User: The target is a response regulator receiver domain-containing protein from Algoriphagus.

Target sequence: MNKIFLIDDDEDDQLFFKDALELINPLLQCDTAGNGKIALEKLKNNDSLPDLIFLDLNMPVMNGFEFLTEIKNKNHFNKIPIGIFTTSNIIDDIERTKNLGAKFFFTKPSDFKVLCIKLRNLLKEDFTNEDFISIK

Starting nanobody, numbered sequentially: QVQLVESGGGLVQAGGSLRLSCAASGITDSLGMMAWYRQDPGKQRALVARIMSSGRISYDDSVKGRFTISRDNAKNTVHLQMNSLKPEDTAVYYCNAIRFGELPDYWGQGTQVTVSS

A model of the two together, with the target as the first chain:
């Protein structure tokens, strides 16, 4: 795993996530987009695809549910594993995103050390199978 | 055994300045993250500022433009320059660090900062 793509409109949450990745593996590349529309444009314009997408649900312009729906119809990008990284822990959101093909649902922790540990453990998982992971 | 020792706290008038310092001992490699937290009585510790070994910095909104975090990776020290201090900055300030690898984290004993109006 070399490249992660974080789709999240909150600049503080983006920094929080990037700092956690640096502690886990400083060689990981992390690109960001502030909404689903910008994320789709970046995927189309980049020479290399991310190995894993972290997707927030609550974003302007194109939210996480809309992004999941849109990307599943794009043959070039629909094989990239996508997981949810959001403040929600509502069962309906978990089930809806699972049905849209998300590989995991990771509720954002407020504590930086908790984020580091849970994110490290998550990145050890194999997302090529049909299993779904919920991380509270 | 890694230990963090804070210094530089004290009593200061509103509008004044303080410089906090934290030195890590018992470590031979760089710390991945160094940070300052503060704690009001009865509340959880809250991030004030974080600095990564890469140099990336994050501040709480309440201190942006007034506080500056810096670190010396070779000495494993972190500093917090606190300018334009307000009474609401009164708290116990804690040095925090996270090491690479298994990500053990460390906390200092805390240093009191008191800003009088």

Model: Every structure and every effect on binding described here comes from computation, not from experiment.

User: After the D29F change in the binder, does predicted binding go down?

Model: No, it stays level, and the starting design remains the baseline. Position 29 in CDR1 makes no lasting target contact as either aspartate or phenylalanine. Elsewhere, binder F100, G101 and L103 gain contacts with target E22, L23 and R120 respectively, with no net benefit.

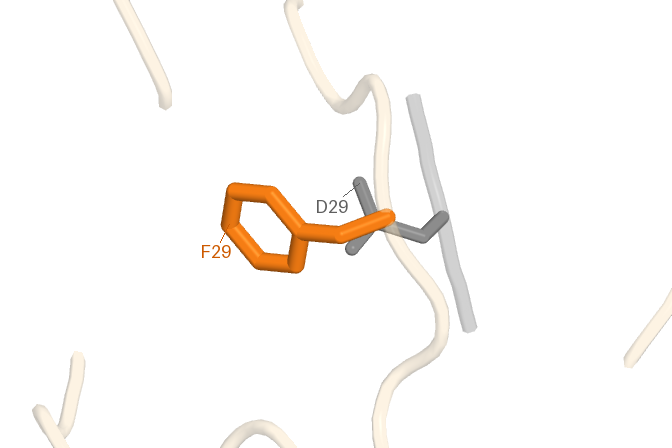
Binder change D29F, with the old side chain gray and the new one orange; target residues, otherwise blue, are too distant to appear. Throughout, dashed lines are the polar contacts of just the one model drawn; only those that persist from model to model count as bonds in the text.

User: Say whether S53K raises binding.

Model: It does in the prediction, and this candidate becomes the baseline. In CDR2, both serine and lysine only graze target E22. A positive charge near that glutamate may be favorable, but no salt bridge appears, so the contacts leave the gain unexplained.

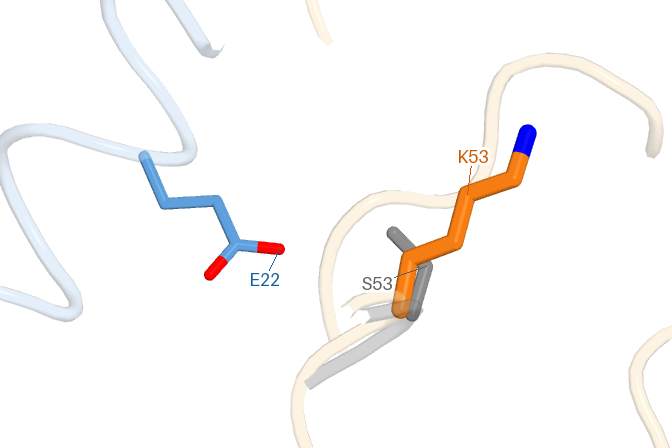
Binder change S53K beside target E22.

User: Would the E102S candidate outcompete the baseline for the target?

Model: Plausibly not; they are predicted to be evenly matched, so E102 stays. This CDR3 glutamate forms a salt bridge and a backbone hydrogen bond with target R120. Serine keeps only the hydrogen bond, while binder G101 gains a backbone bond to target L23 and binder L103 meets R120. The salt bridge seems dispensable, or else those additions offset its loss.

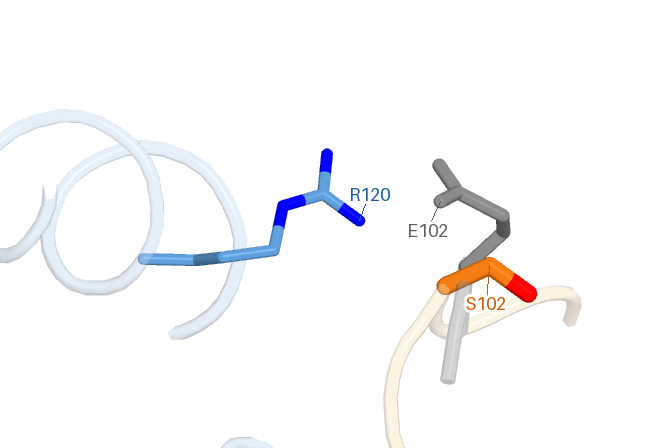
Binder change E102S beside target R120.

User: Does binding drop with S30I?

Model: No, it is predicted to rise instead, and S30I joins S53K in the baseline. Neither serine nor isoleucine at this CDR1 position holds a contact with the target. In CDR3, binder L103 regains the packing against target I117 seen in the starting design. The branched side chain might help indirectly by shaping the loops, but that is an inference.

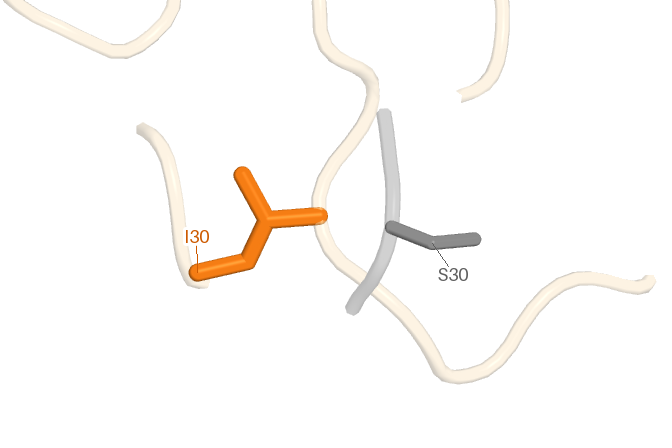
Binder change S30I, with no target residue near enough to draw.

User: Tell me whether G32T strengthens binding.

Model: It doesn't; predicted binding falls sharply, and glycine stays. G32 in CDR1 only brushes target L23, whereas threonine presses against both E22 and L23. Meanwhile, binder E102 loses its backbone hydrogen bond to target R120, and binder L103 comes off L23. The added bulk appears to disturb how CDR3 sits.

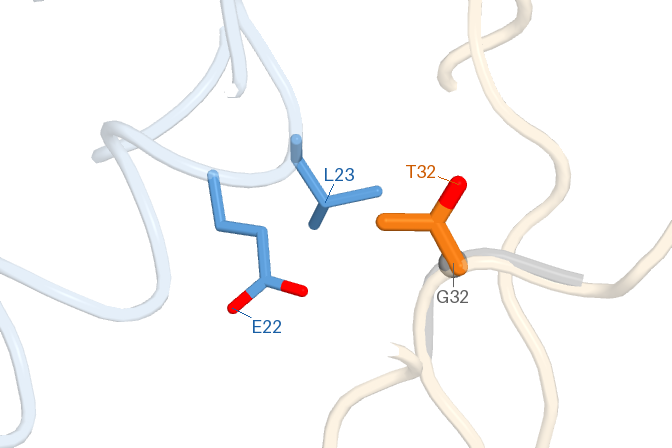
Binder change G32T with target E22 and L23.

User: Would D29F, made on top of S30I and S53K, outcompete the baseline?

Model: No, it is predicted to lose, so it is set aside. Position 29 still has no stable target contact. Binder F100 and G101 again gain contacts with target E22 and L23, and binder D61 no longer lies near the like-charged target D12. Binder E102 loses its salt bridge to target R120, but E102S tolerates that loss, so the cause is unclear. A change that is neutral in one background can be costly in another.

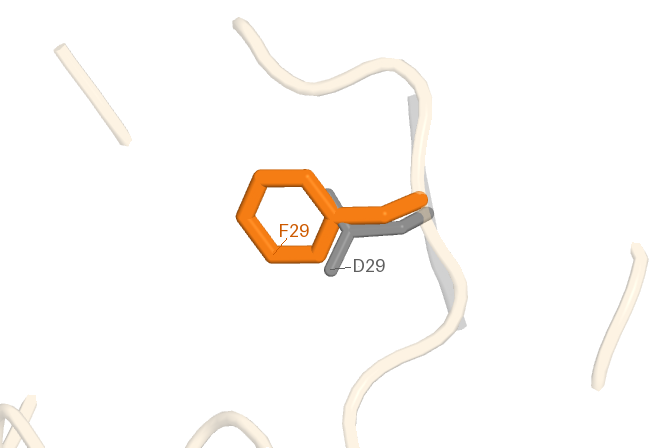
Binder change D29F, with no target residue within drawing range.

User: After L31I, does binding go down?

Model: No, it stays level in the prediction, and L31 is retained. Leucine and isoleucine are equally sized hydrophobic residues, and neither engages the target steadily from this CDR1 position.

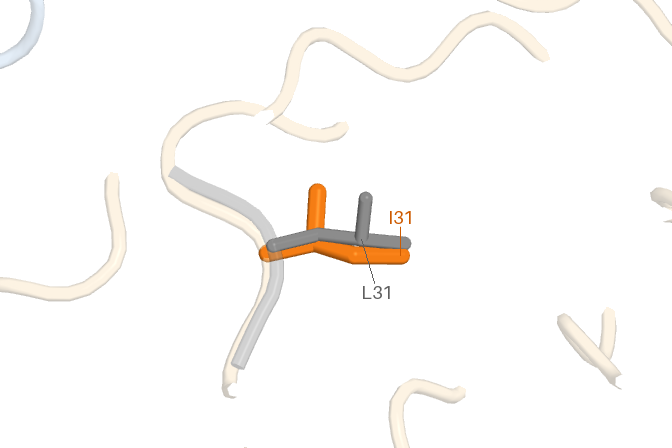
Binder change L31I, with no target residue close enough to show.

User: Say whether G32D raises binding.

Model: It doesn't; it greatly lowers computed binding and is dropped. Aspartate rests against target L23, which glycine hardly reaches, and binder E102 loses both its hydrogen bond and its salt bridge to target R120. A carboxylate is a poor partner for leucine, but uncharged threonine also fares badly, suggesting that charge is not the whole problem.

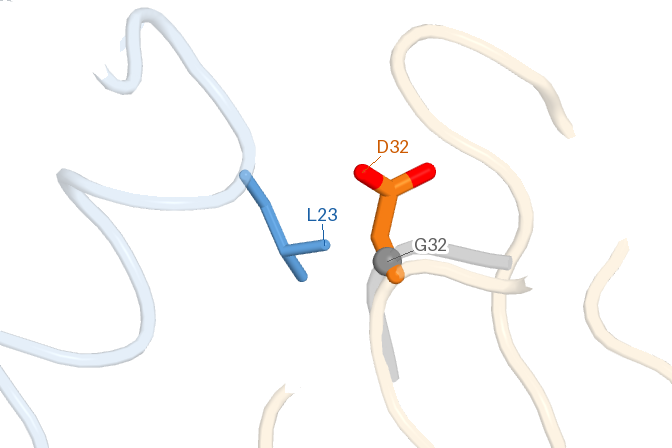
Binder change G32D beside target L23.

User: Would the S54P candidate beat the baseline for the target?

Model: No, it is expected to lose by a wide margin, so serine stays. S54 in CDR2 hydrogen-bonds to target E22 through both backbone and side chain. Proline has neither an amide hydrogen nor a hydroxyl, and both bonds vanish, which probably explains the drop. Binder R56 also leaves target K18. New contacts from binder F100 and G101 do not make up the difference.

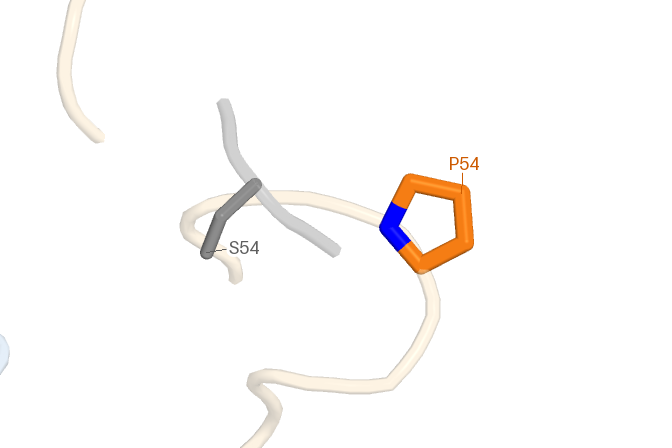
Binder change S54P, with the old binder laid onto the new pose and no target residue near enough to draw.

User: Does binding weaken with G32L?

Model: Yes, predicted binding weakens greatly, and the baseline stands. Leucine turns glycine's glancing contact with target L23 into hydrophobic packing. However, binder M33 and I98 lose target F112, and binder F100 loses L23. Even a chemically compatible side chain here seems to displace its neighbors from the hydrophobic patch.

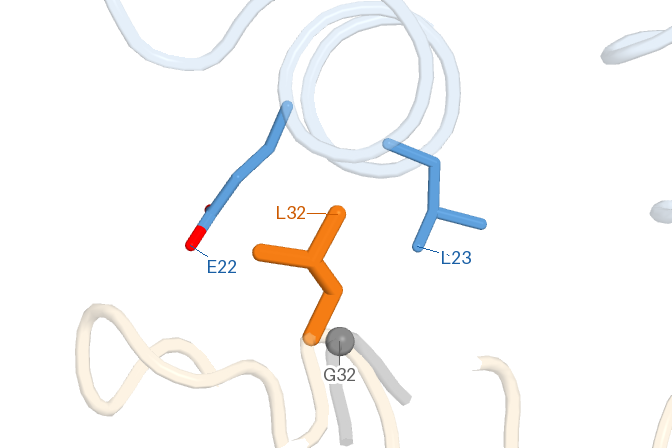
Binder change G32L with target E22 and L23.

User: Tell me whether L103Y improves binding.

Model: It doesn't; modelled binding declines, so leucine is kept. L103 in CDR3 nestles against target L23, C116 and I117 and makes a backbone hydrogen bond to K113. Tyrosine keeps only C116 and adds R120, while binder E102 loses both its bonds to that arginine. Binder F100 and G101 gain contacts, but the larger, flat ring probably fits this site less well than leucine does.

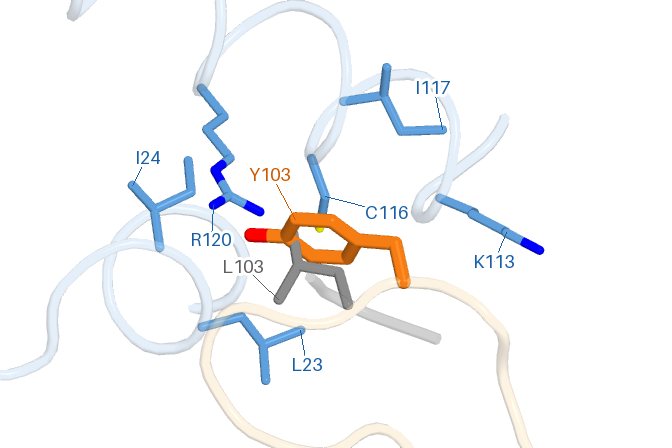
Binder change L103Y among target L23, I24, K113, C116, I117 and R120.

User: Would G32Y outcompete the baseline?

Model: No, it is predicted to lose heavily and is not kept. Tyrosine reaches target L23 and P26. Elsewhere, binder S58 gains a hydrogen bond to target D19, and binder K64 a salt bridge to target D12. Yet binder M33 comes off L23, and binder R56 and E102 lose hydrogen bonds to target K18 and R120. Such scattered differences suggest that the binder shifts to accommodate the ring.

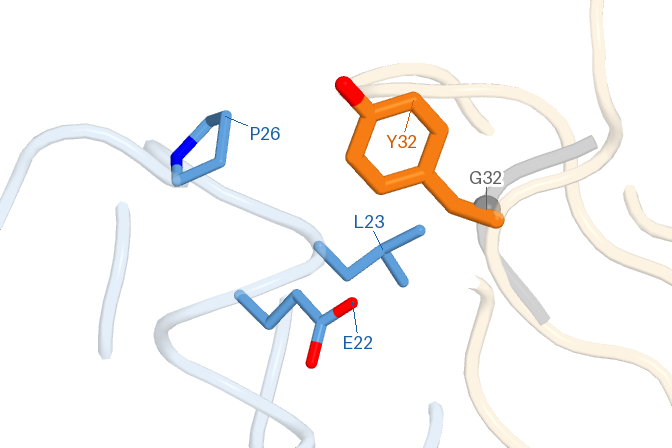
Binder change G32Y with target E22, L23 and P26.

User: After G32A, does binding go down?

Model: Yes, it goes down steeply in the prediction, so G32 remains. Alanine makes no persistent target contact. Binder M33 loses target L23 and F112, and binder M52 loses L23, although binder F100 gains target E22. Since even a methyl group is costly, the position probably needs glycine's tiny size or a backbone conformation that other residues adopt poorly.

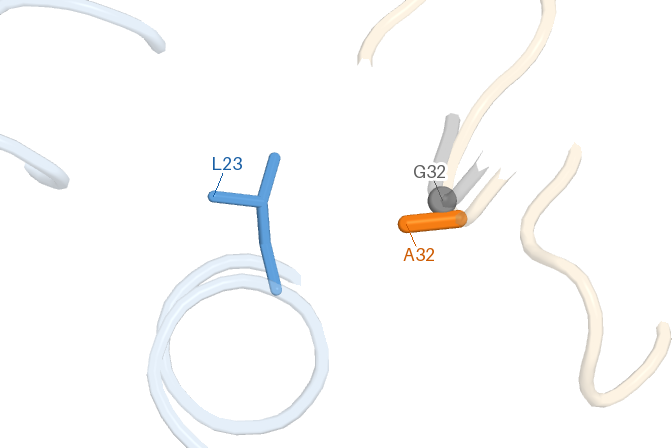
Binder change G32A beside target L23.

User: Say whether E102Y raises binding.

Model: It doesn't; it lowers predicted binding, and the baseline holds. Tyrosine gives up both the salt bridge and the backbone hydrogen bond to target R120 and finds no steady partner. Binder L103 also loses target L23, though binder F100 and G101 gain contacts. Because serine is tolerated here, disruption of the loop by the ring is a likelier cause than the missing charge.

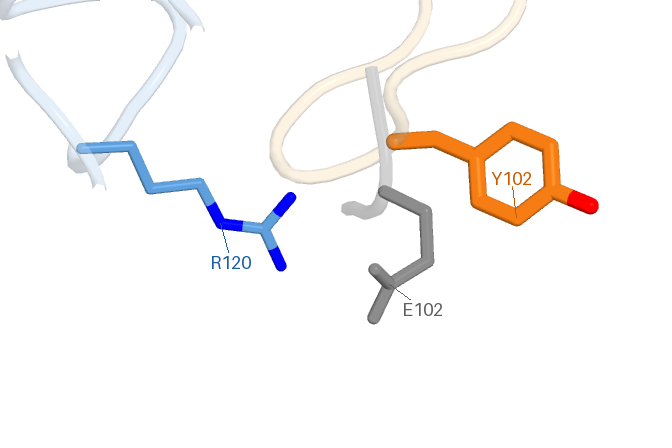
Binder change E102Y with target R120.

User: Would the S58A candidate win out over the baseline?

Model: Plausibly not; the predictions put them about even, and S58 stays. This CDR2 serine skims target L15 and D19, while alanine settles against L15. Binder E102 loses its backbone hydrogen bond to target R120. The small hydrophobic gain may balance that loss, or neither may matter much.

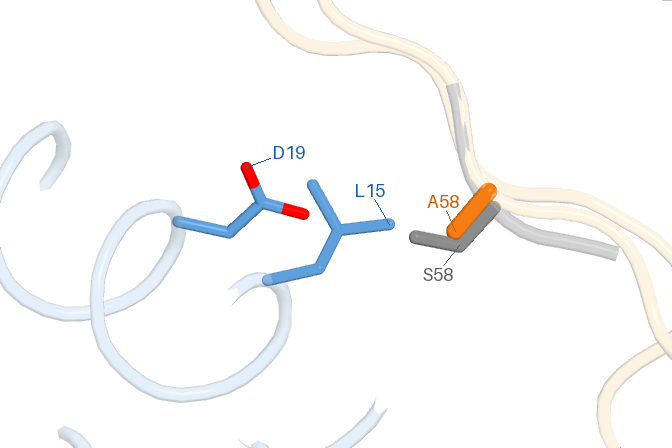
Binder change S58A with target L15 and D19.

User: Does binding fall after R50K?

Model: No, computed binding stays level, and R50 is retained. Lysine at this CDR2 position preserves arginine's salt bridge to target D19 and its packing against F112. It also lies against D19, and binder L47 picks up target F16. A positive charge on a long side chain seems sufficient here.

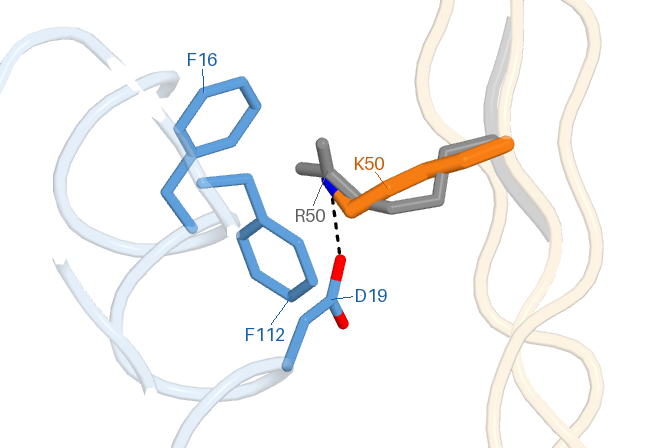
Binder change R50K with target F16, D19 and F112.

User: Which design is best overall, and what does this target want from a binder?

Model: The best design carries S30I and S53K and is predicted to bind better than the start, with a confidently modelled interface.

Final sequence: QVQLVESGGGLVQAGGSLRLSCAASGITDILGMMAWYRQDPGKQRALVARIMKSGRISYDDSVKGRFTISRDNAKNTVHLQMNSLKPEDTAVYYCNAIRFGELPDYWGQGTQVTVSS

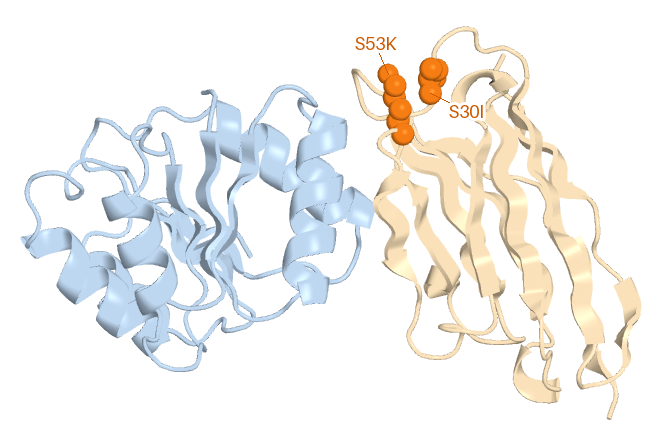
The final complex, with the target pale blue, the binder pale orange and the changed side chains, I30 and K53, as orange spheres.

The predictions favor hydrophobic side chains gathered around target L23, supplied by binder M33, M52, I98, F100 and L103. M33 and I98 also cover target F112, and L103 extends to target C116 and I117.

Around that patch, they favor complementary polar groups. On the target's acidic side, D19 pairs with arginine or lysine at binder position 50, both D19 and E22 pair with binder R56, and E22 takes hydrogen bonds from binder S54. On its basic side, K113 pairs with binder D105 and R120 with binder E102, where serine does about as well. The roles of M33, M52, R56, I98, F100 and D105 rest on modelled contacts alone, since no candidate changes them.

The predictions also favor keeping binder I30 and K53, although neither makes a firm target contact. They argue most strongly against replacing G32 or putting proline at 54, and also against tyrosine at 102 or 103 and, in the final background, phenylalanine at 29. Preserving the existing fit around target L23 and E22 appears to matter more than adding contacts.